# Fitting a nanobody to a bacterial MoaD/ThiS family protein

Target sequence: MQEEQNITVFVKLYAILAKYAGVPIMHQPLRLEIPAGTRLLQLFERLGIPDDEVKTAFVNSTMQPPEYVLREGDHVGIFPPVGGGATEHSVCGII

Starting nanobody (VHH), 119 residues: QVQLAETGGGLVQPGGARTLSCAASESVTSLRFMGWYRQAPGKPRELVAEISRNGKTIYGDSLKGRFTISRDNAANTVNLQMNNLAPEDTALYYCNAGKLGGGYLTNYWGQGTQVTVSS

The target site spans helical residues including Tyr20, Gln42, Glu45 and Arg46, a strand from Leu30 to Pro35, and nearby loops. Numbering is sequential along each chain, without an antibody scheme.

All structures and binding effects here are computed and would need testing in the laboratory. Each design mutates the working design, the best so far, beginning with a nanobody that has no reliably modelled pose.

## Design 1

Does R32K/Y104T make the binder less sticky toward the target?

Prediction: No, far stickier. This becomes the working design.

A credible pose emerges, yet Lys32 in CDR1 only grazes target Tyr20, Arg46 and Leu47, and Thr104 in CDR3 brushes target Arg31. Such light contacts do not explain the gain.

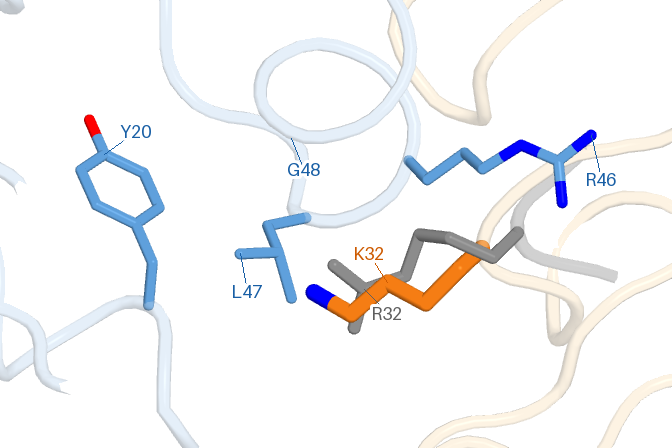
R32K near target Tyr20, Arg46 and Leu47, with the old side chain gray, the new orange and target residues blue. Only one of the repeated predictions is pictured each time, with dashes for its possible hydrogen bonds; the description keeps to bonds found in a majority of the models.

## Design 2

Does K32E/L105N strengthen, weaken or preserve binding?

Prediction: It weakens binding greatly.

No dependable pose remains. In the working design, Leu105 of CDR3 pairs its backbone with target Arg31 and Glu33 and packs against target Leu32. Polar asparagine may suit that greasy neighbor poorly, though the charge reversal at binder position 32 could also matter.

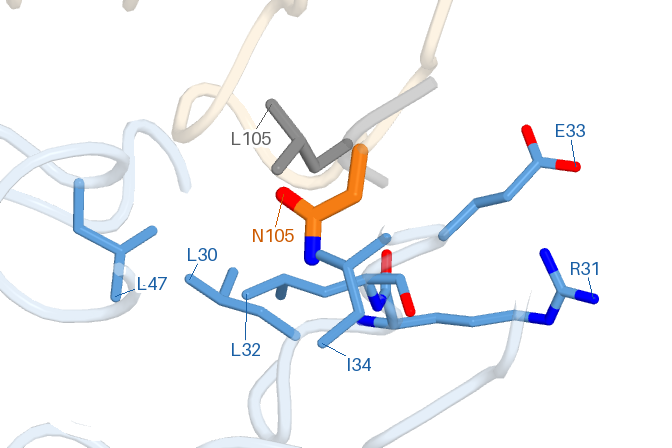
L105N, laid onto the earlier pose, beside target Arg31, Leu32 and Glu33.

## Design 3

Does F33L/I58Y/T106W render the binder less effective?

Prediction: Yes, less effective.

Leu33 in CDR1 touches more of the target helix. Tyr58 in CDR2 hydrogen-bonds to target Glu45 but leaves Gln42, and Trp106 finds no lasting partner. Binder Gly103 and Leu105 lose their backbone bonds to target Arg31, which may outweigh the gains.

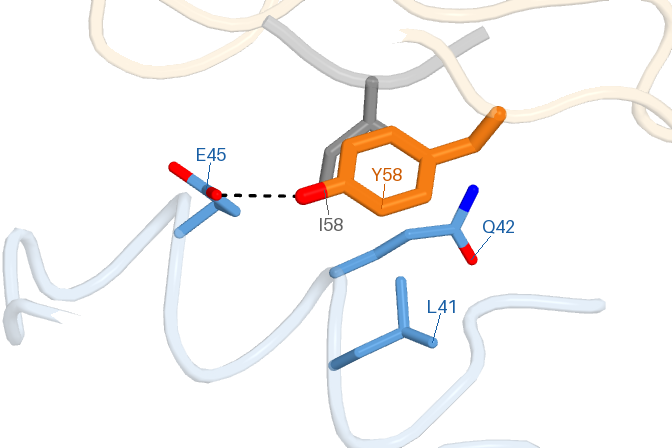
I58Y beside target Leu41, Gln42 and Glu45.

## Design 4

Imagine adding S52R/L105K to the working design. How would affinity compare?

Prediction: Far lower.

The pose becomes uncertain. Arginine replaces a CDR2 serine that just reaches target Glu45, while lysine puts a charge where leucine meets target Leu32, plausibly a poor match.

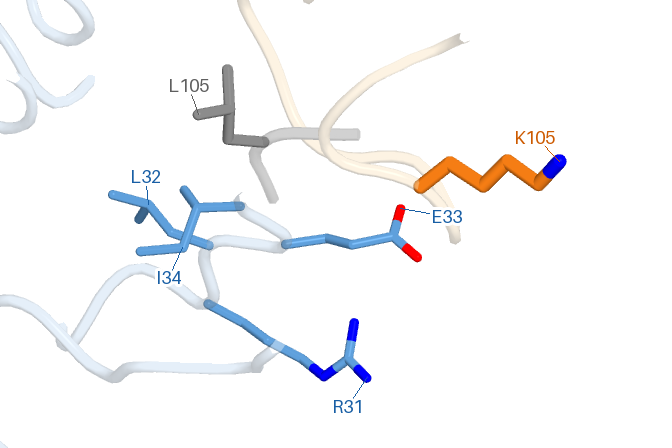
L105K, laid onto the earlier pose, near target Leu32 and Ile34.

## Design 5

Does K32R/L100S loosen the binder's hold?

Prediction: Yes, greatly.

Arg32 gains a hydrogen bond to the backbone of target Arg46, but Ser100 in CDR3 gives up leucine's light touch on target Tyr20 and Ala21. Both backbone bonds to target Arg31 disappear again, suggesting the loop sits less well.

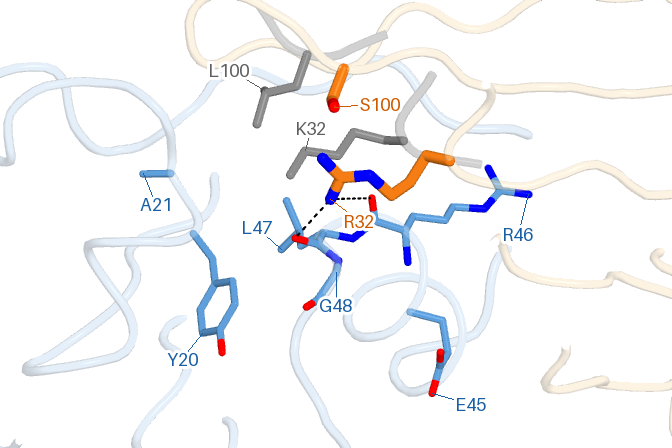
K32R/L100S near target Tyr20, Ala21 and Arg46.

## Design 6

Does F33A/L105M hurt binding?

Prediction: No, it helps. This becomes the working design.

Ala33 still packs against target Arg46. Flexible, nonpolar Met105 keeps the strand pairing and the target Leu32 contact while also reaching Arg46. Binder Asn107 gains a hydrogen bond to Arg46 as binder Tyr37 loses one. The two mutations cannot be credited separately.

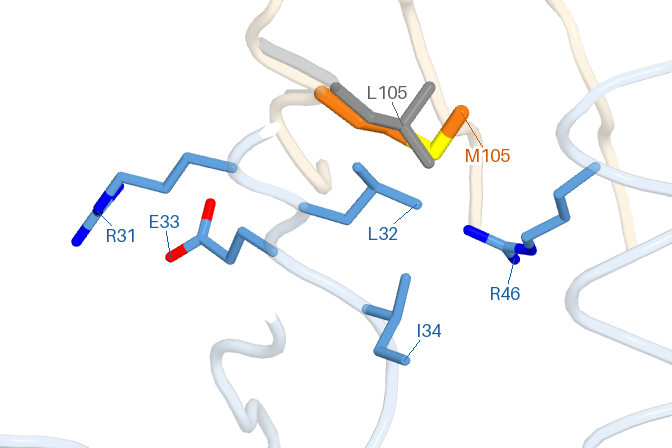
L105M beside target Leu32, Ile34 and Arg46.

## Design 7

With S52N/M105L, is the binder less sticky?

Prediction: Yes, less sticky.

Asn52 hydrogen-bonds to target Glu45, and Leu105 adds contact with target Ile34. However, the backbone pairing with target Arg31 goes, and binder Ala33 and Glu50 stop packing against target Arg46. These losses may dominate.

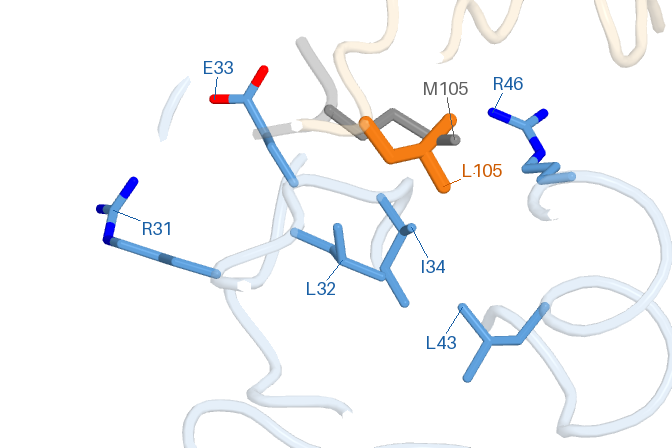
M105L near target Arg31, Leu32, Ile34 and Arg46.

## Design 8

Is binding strengthened, weakened or preserved by S52F/G103R?

Prediction: Roughly preserved. The working design stays.

Phe52 extends serine's packing from target Glu45 to Arg46. In CDR3, Arg103 keeps glycine's backbone bond and adds contacts with target Val23, Gln28 and Leu30. Binder Tyr37 and Glu50 lose contacts on the helix, perhaps cancelling the benefit.

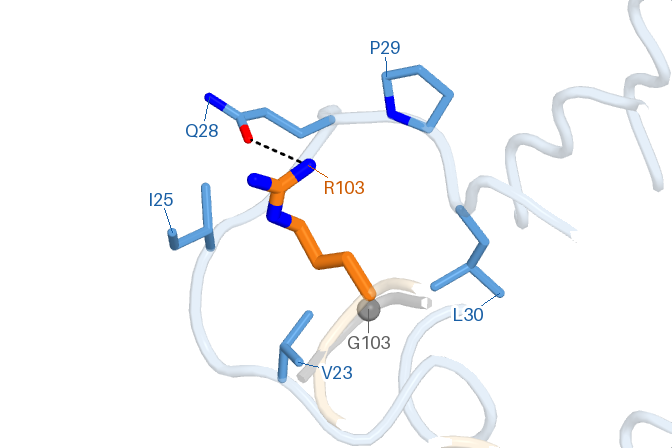
G103R beside target Val23, Gln28 and Leu30.

## Design 9

Is the binder less effective with A33R/E50N/N107D?

Prediction: Yes, far less effective.

No convincing pose is found. All three original residues contact target Arg46. Arg33 brings a like charge toward it, Asn50 cannot make the salt bridge that Glu50 supplies from CDR2, and Asp107 puts an acid near target Glu33. Any could be responsible.

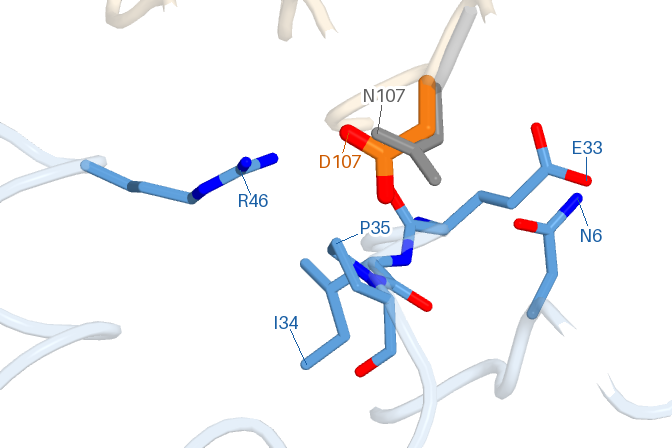
N107D, laid onto the earlier pose, near target Asn6, Glu33 and Arg46.

## Design 10

Suppose N54L/I58K/T106Y is the only difference. How does affinity compare?

Prediction: Lower.

Lys58 keeps isoleucine's packing on target Leu41, Gln42 and Glu45. Leu54 in CDR2 and Tyr106 in CDR3 remain as peripheral as the residues they replace. The contacts leave this decline unexplained.

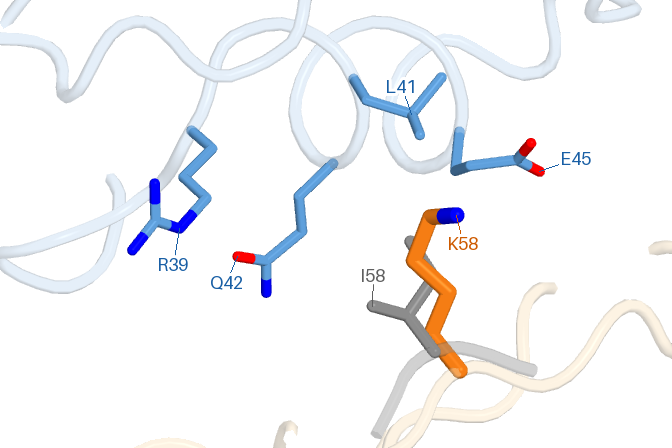
I58K beside target Leu41, Gln42 and Glu45.

## Design 11

Does I58Y/G98Y reduce the hold on the target?

Prediction: Yes, sharply.

Tyr58 keeps only target Glu45 of isoleucine's three partners. Tyr98 in CDR3 packs against target Arg46, but binder Ala33 loses that contact, and binder Glu50 loses its hydrogen bond to target Gln42. The two rings may crowd the helix.

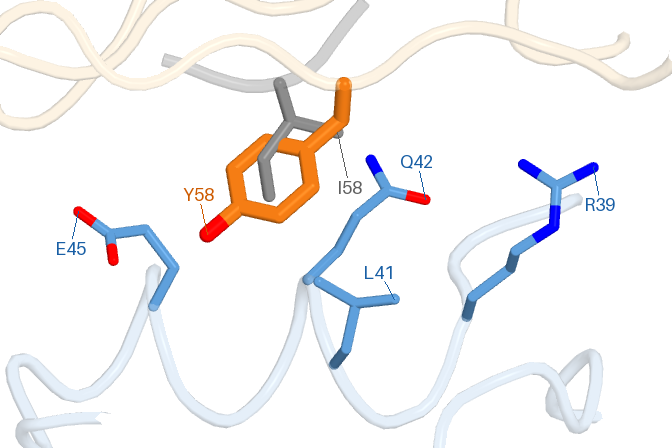
I58Y near target Leu41, Gln42 and Glu45.

## Design 12

Does binding suffer with L100V/N107K?

Prediction: Yes, severely.

The model settles on no clear pose. Valine shortens a side chain that only skims the target. Asn107 has more to lose: it hydrogen-bonds to target Asn6 and Arg46 and packs along target residues 33–35. Lysine's positive charge may sit badly beside Arg46.

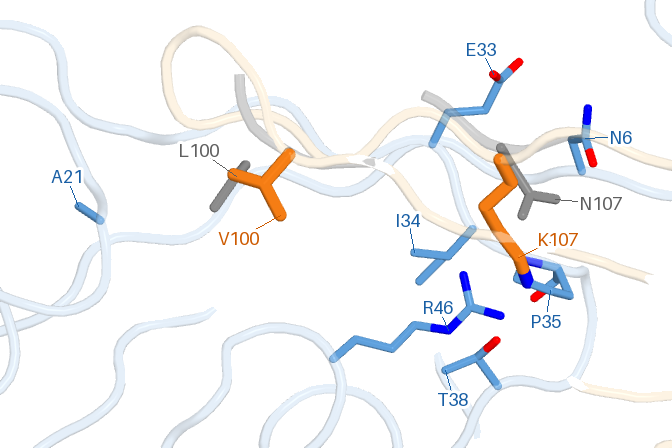
L100V/N107K, laid onto the earlier pose, near target Asn6, Ala21 and Arg46.

## Design 13

Does E50F/S52R leave the binder less sticky?

Prediction: Yes, less sticky.

Phe50 packs against target Glu45 and Arg46 but forfeits glutamate's salt bridge to Arg46 and hydrogen bond to Gln42. Arg52 gains a bond to the Glu45 backbone, apparently too little compensation.

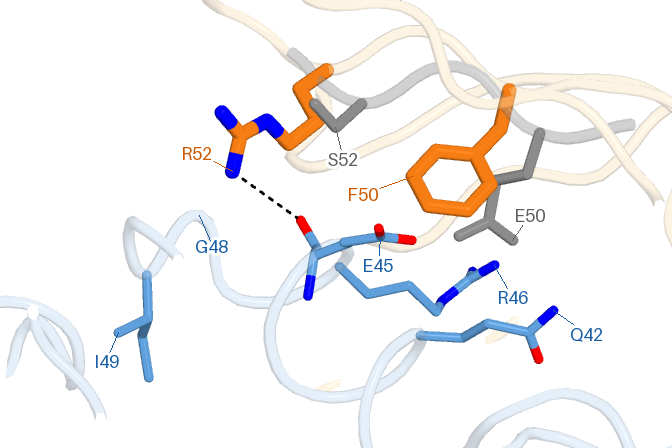
E50F/S52R beside target Gln42, Glu45 and Arg46.

## Design 14

Does M105L/T106N strengthen binding, weaken it or preserve it?

Prediction: It weakens binding.

Asn106, like threonine, scarcely meets target Glu33. Leu105 packs against target Leu32, Ile34 and Arg46 but lacks methionine's backbone bonds to Arg31 and Glu33. As in design 7, extra packing seems not to replace strand pairing.

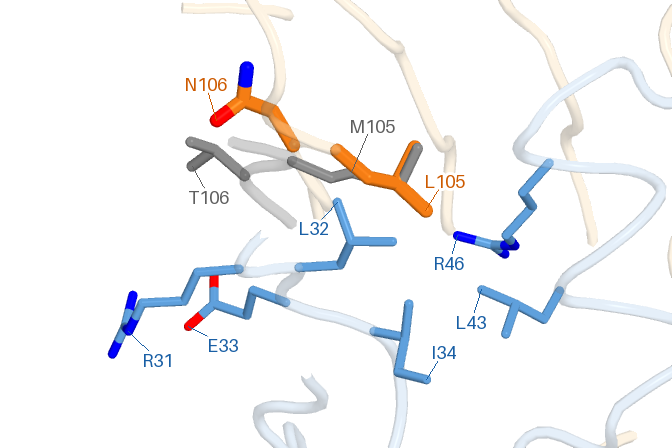
M105L/T106N along target Arg31, Leu32, Glu33 and Ile34.

## Design 15

Does K32R/S52N/G103Y make binding less effective?

Prediction: No, more effective. This becomes the working design.

Arg32 turns a glancing contact into hydrogen bonds with the backbone of target Tyr20 and Leu47. Asn52 bonds to both backbone and side chain of target Glu45. Tyr103 covers target Val23, Gln28 and Leu30 while staying paired with Arg31. K32R and S52N each appear in earlier designs predicted to be weaker, so context seems to matter.

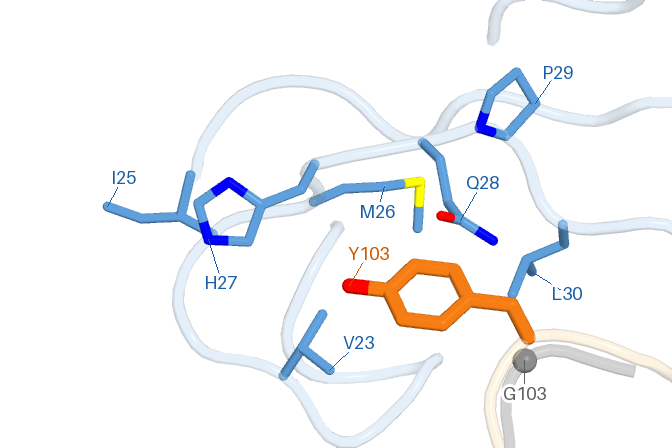
G103Y beside target Val23, Gln28 and Leu30.

## Design 16

Picture the working design with G102Y/N107Q. How does affinity compare?

Prediction: Much lower.

Gln107 keeps most of asparagine's contacts but loses the hydrogen bond to target Asn6. Tyr102 finds no stable partner where glycine skims target Ala21 and Leu30. CDR3 may need glycine's flexibility, since contacts alone hardly explain so large a drop.

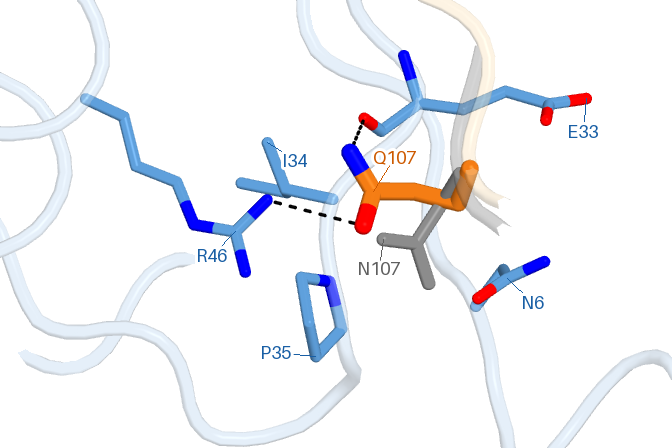
N107Q beside target Asn6, Glu33 and Arg46.

## Design 17

Is the hold reduced by R32V/L100W/Y103W?

Prediction: Yes, it is reduced.

Trp100 moves from target Ala21 to Leu30, Leu32 and Leu47, and Trp103 adds target Met26. Val32, however, cannot make arginine's hydrogen bonds, and binder Asn52 loses its bond to the target Glu45 backbone. Added bulk apparently fails to offset these polar losses.

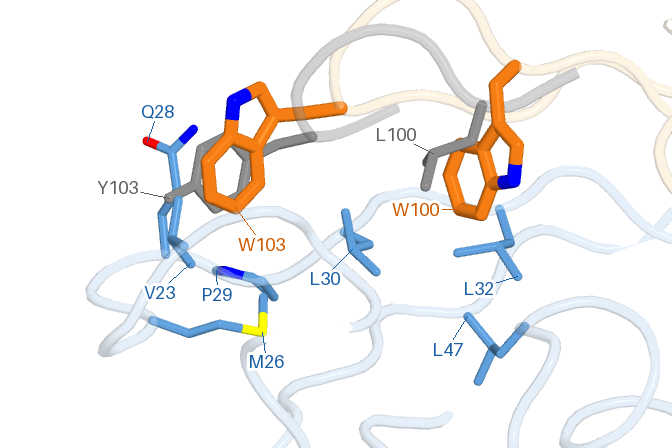
L100W/Y103W near target Met26, Leu30, Leu32 and Leu47.

## Design 18

Does A97I/L100R/Y103L harm binding?

Prediction: Yes, binding suffers.

Leu103 keeps tyrosine's contacts and adds target Ile25, while Ile97 in CDR3 loses a faint touch on target Arg46. Arg100 bonds to the backbone of target Ala21 as binder Arg32 loses its bond to target Tyr20. The neighboring arginines may compete.

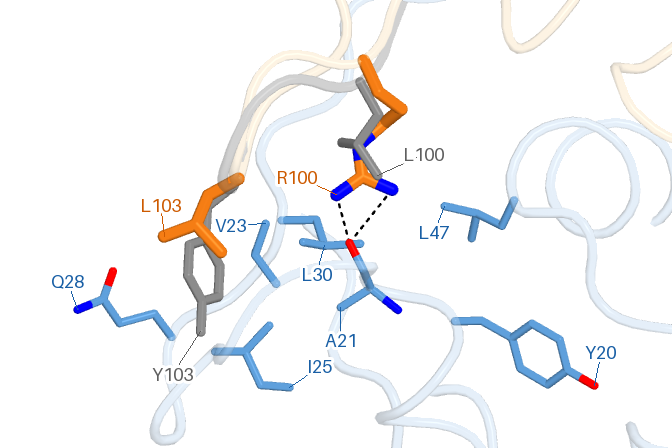
L100R/Y103L near target Tyr20, Ala21, Val23 and Leu30.

## What this target wants

Design 15 is the best overall, with a confident modelled interface and far better predicted binding than the start. It carries F33A/S52N/G103Y/Y104T/L105M, with Arg32 restored.

Final sequence: QVQLAETGGGLVQPGGARTLSCAASESVTSLRAMGWYRQAPGKPRELVAEINRNGKTIYGDSLKGRFTISRDNAANTVNLQMNNLAPEDTALYYCNAGKLGGYTMTNYWGQGTQVTVSS

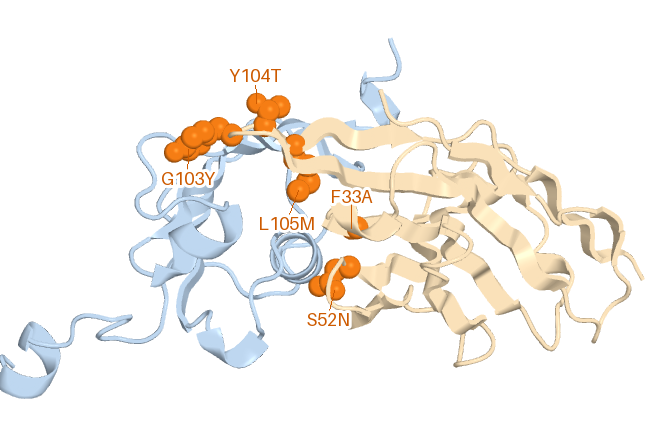
The final complex, target pale blue and binder pale orange, with side chains that differ from the start as orange spheres.

Because every design combines mutations, preferences at single positions are inferences. The predictions favor a CDR3 whose backbone pairs with target Arg31 and Glu33. Nonpolar Met105 rests on target Leu32, aromatic Tyr103 covers target Val23, Gln28 and Leu30, and the short amide of Asn107 links target Asn6 and Arg46.

Around target Arg46, they favor acidic Glu50, small Ala33 and hydrogen-bonding Asn96. Asn52 and Ile58 meet target Glu45, and Arg32 donates hydrogen bonds to the target backbone. The binder's framework contributes too, with Tyr37 bonding to target Gln42, Arg45 to Gln5, Trp109 to Asn6, and Asp61 forming a salt bridge with Arg39.

The predictions argue against polar or charged residues at binder position 105, replacing Glu50, Leu100 or Asn107, and putting rings at 58, 98, 102 or 106. Above all, they disfavor extra packing that costs the backbone pairing with the target strand.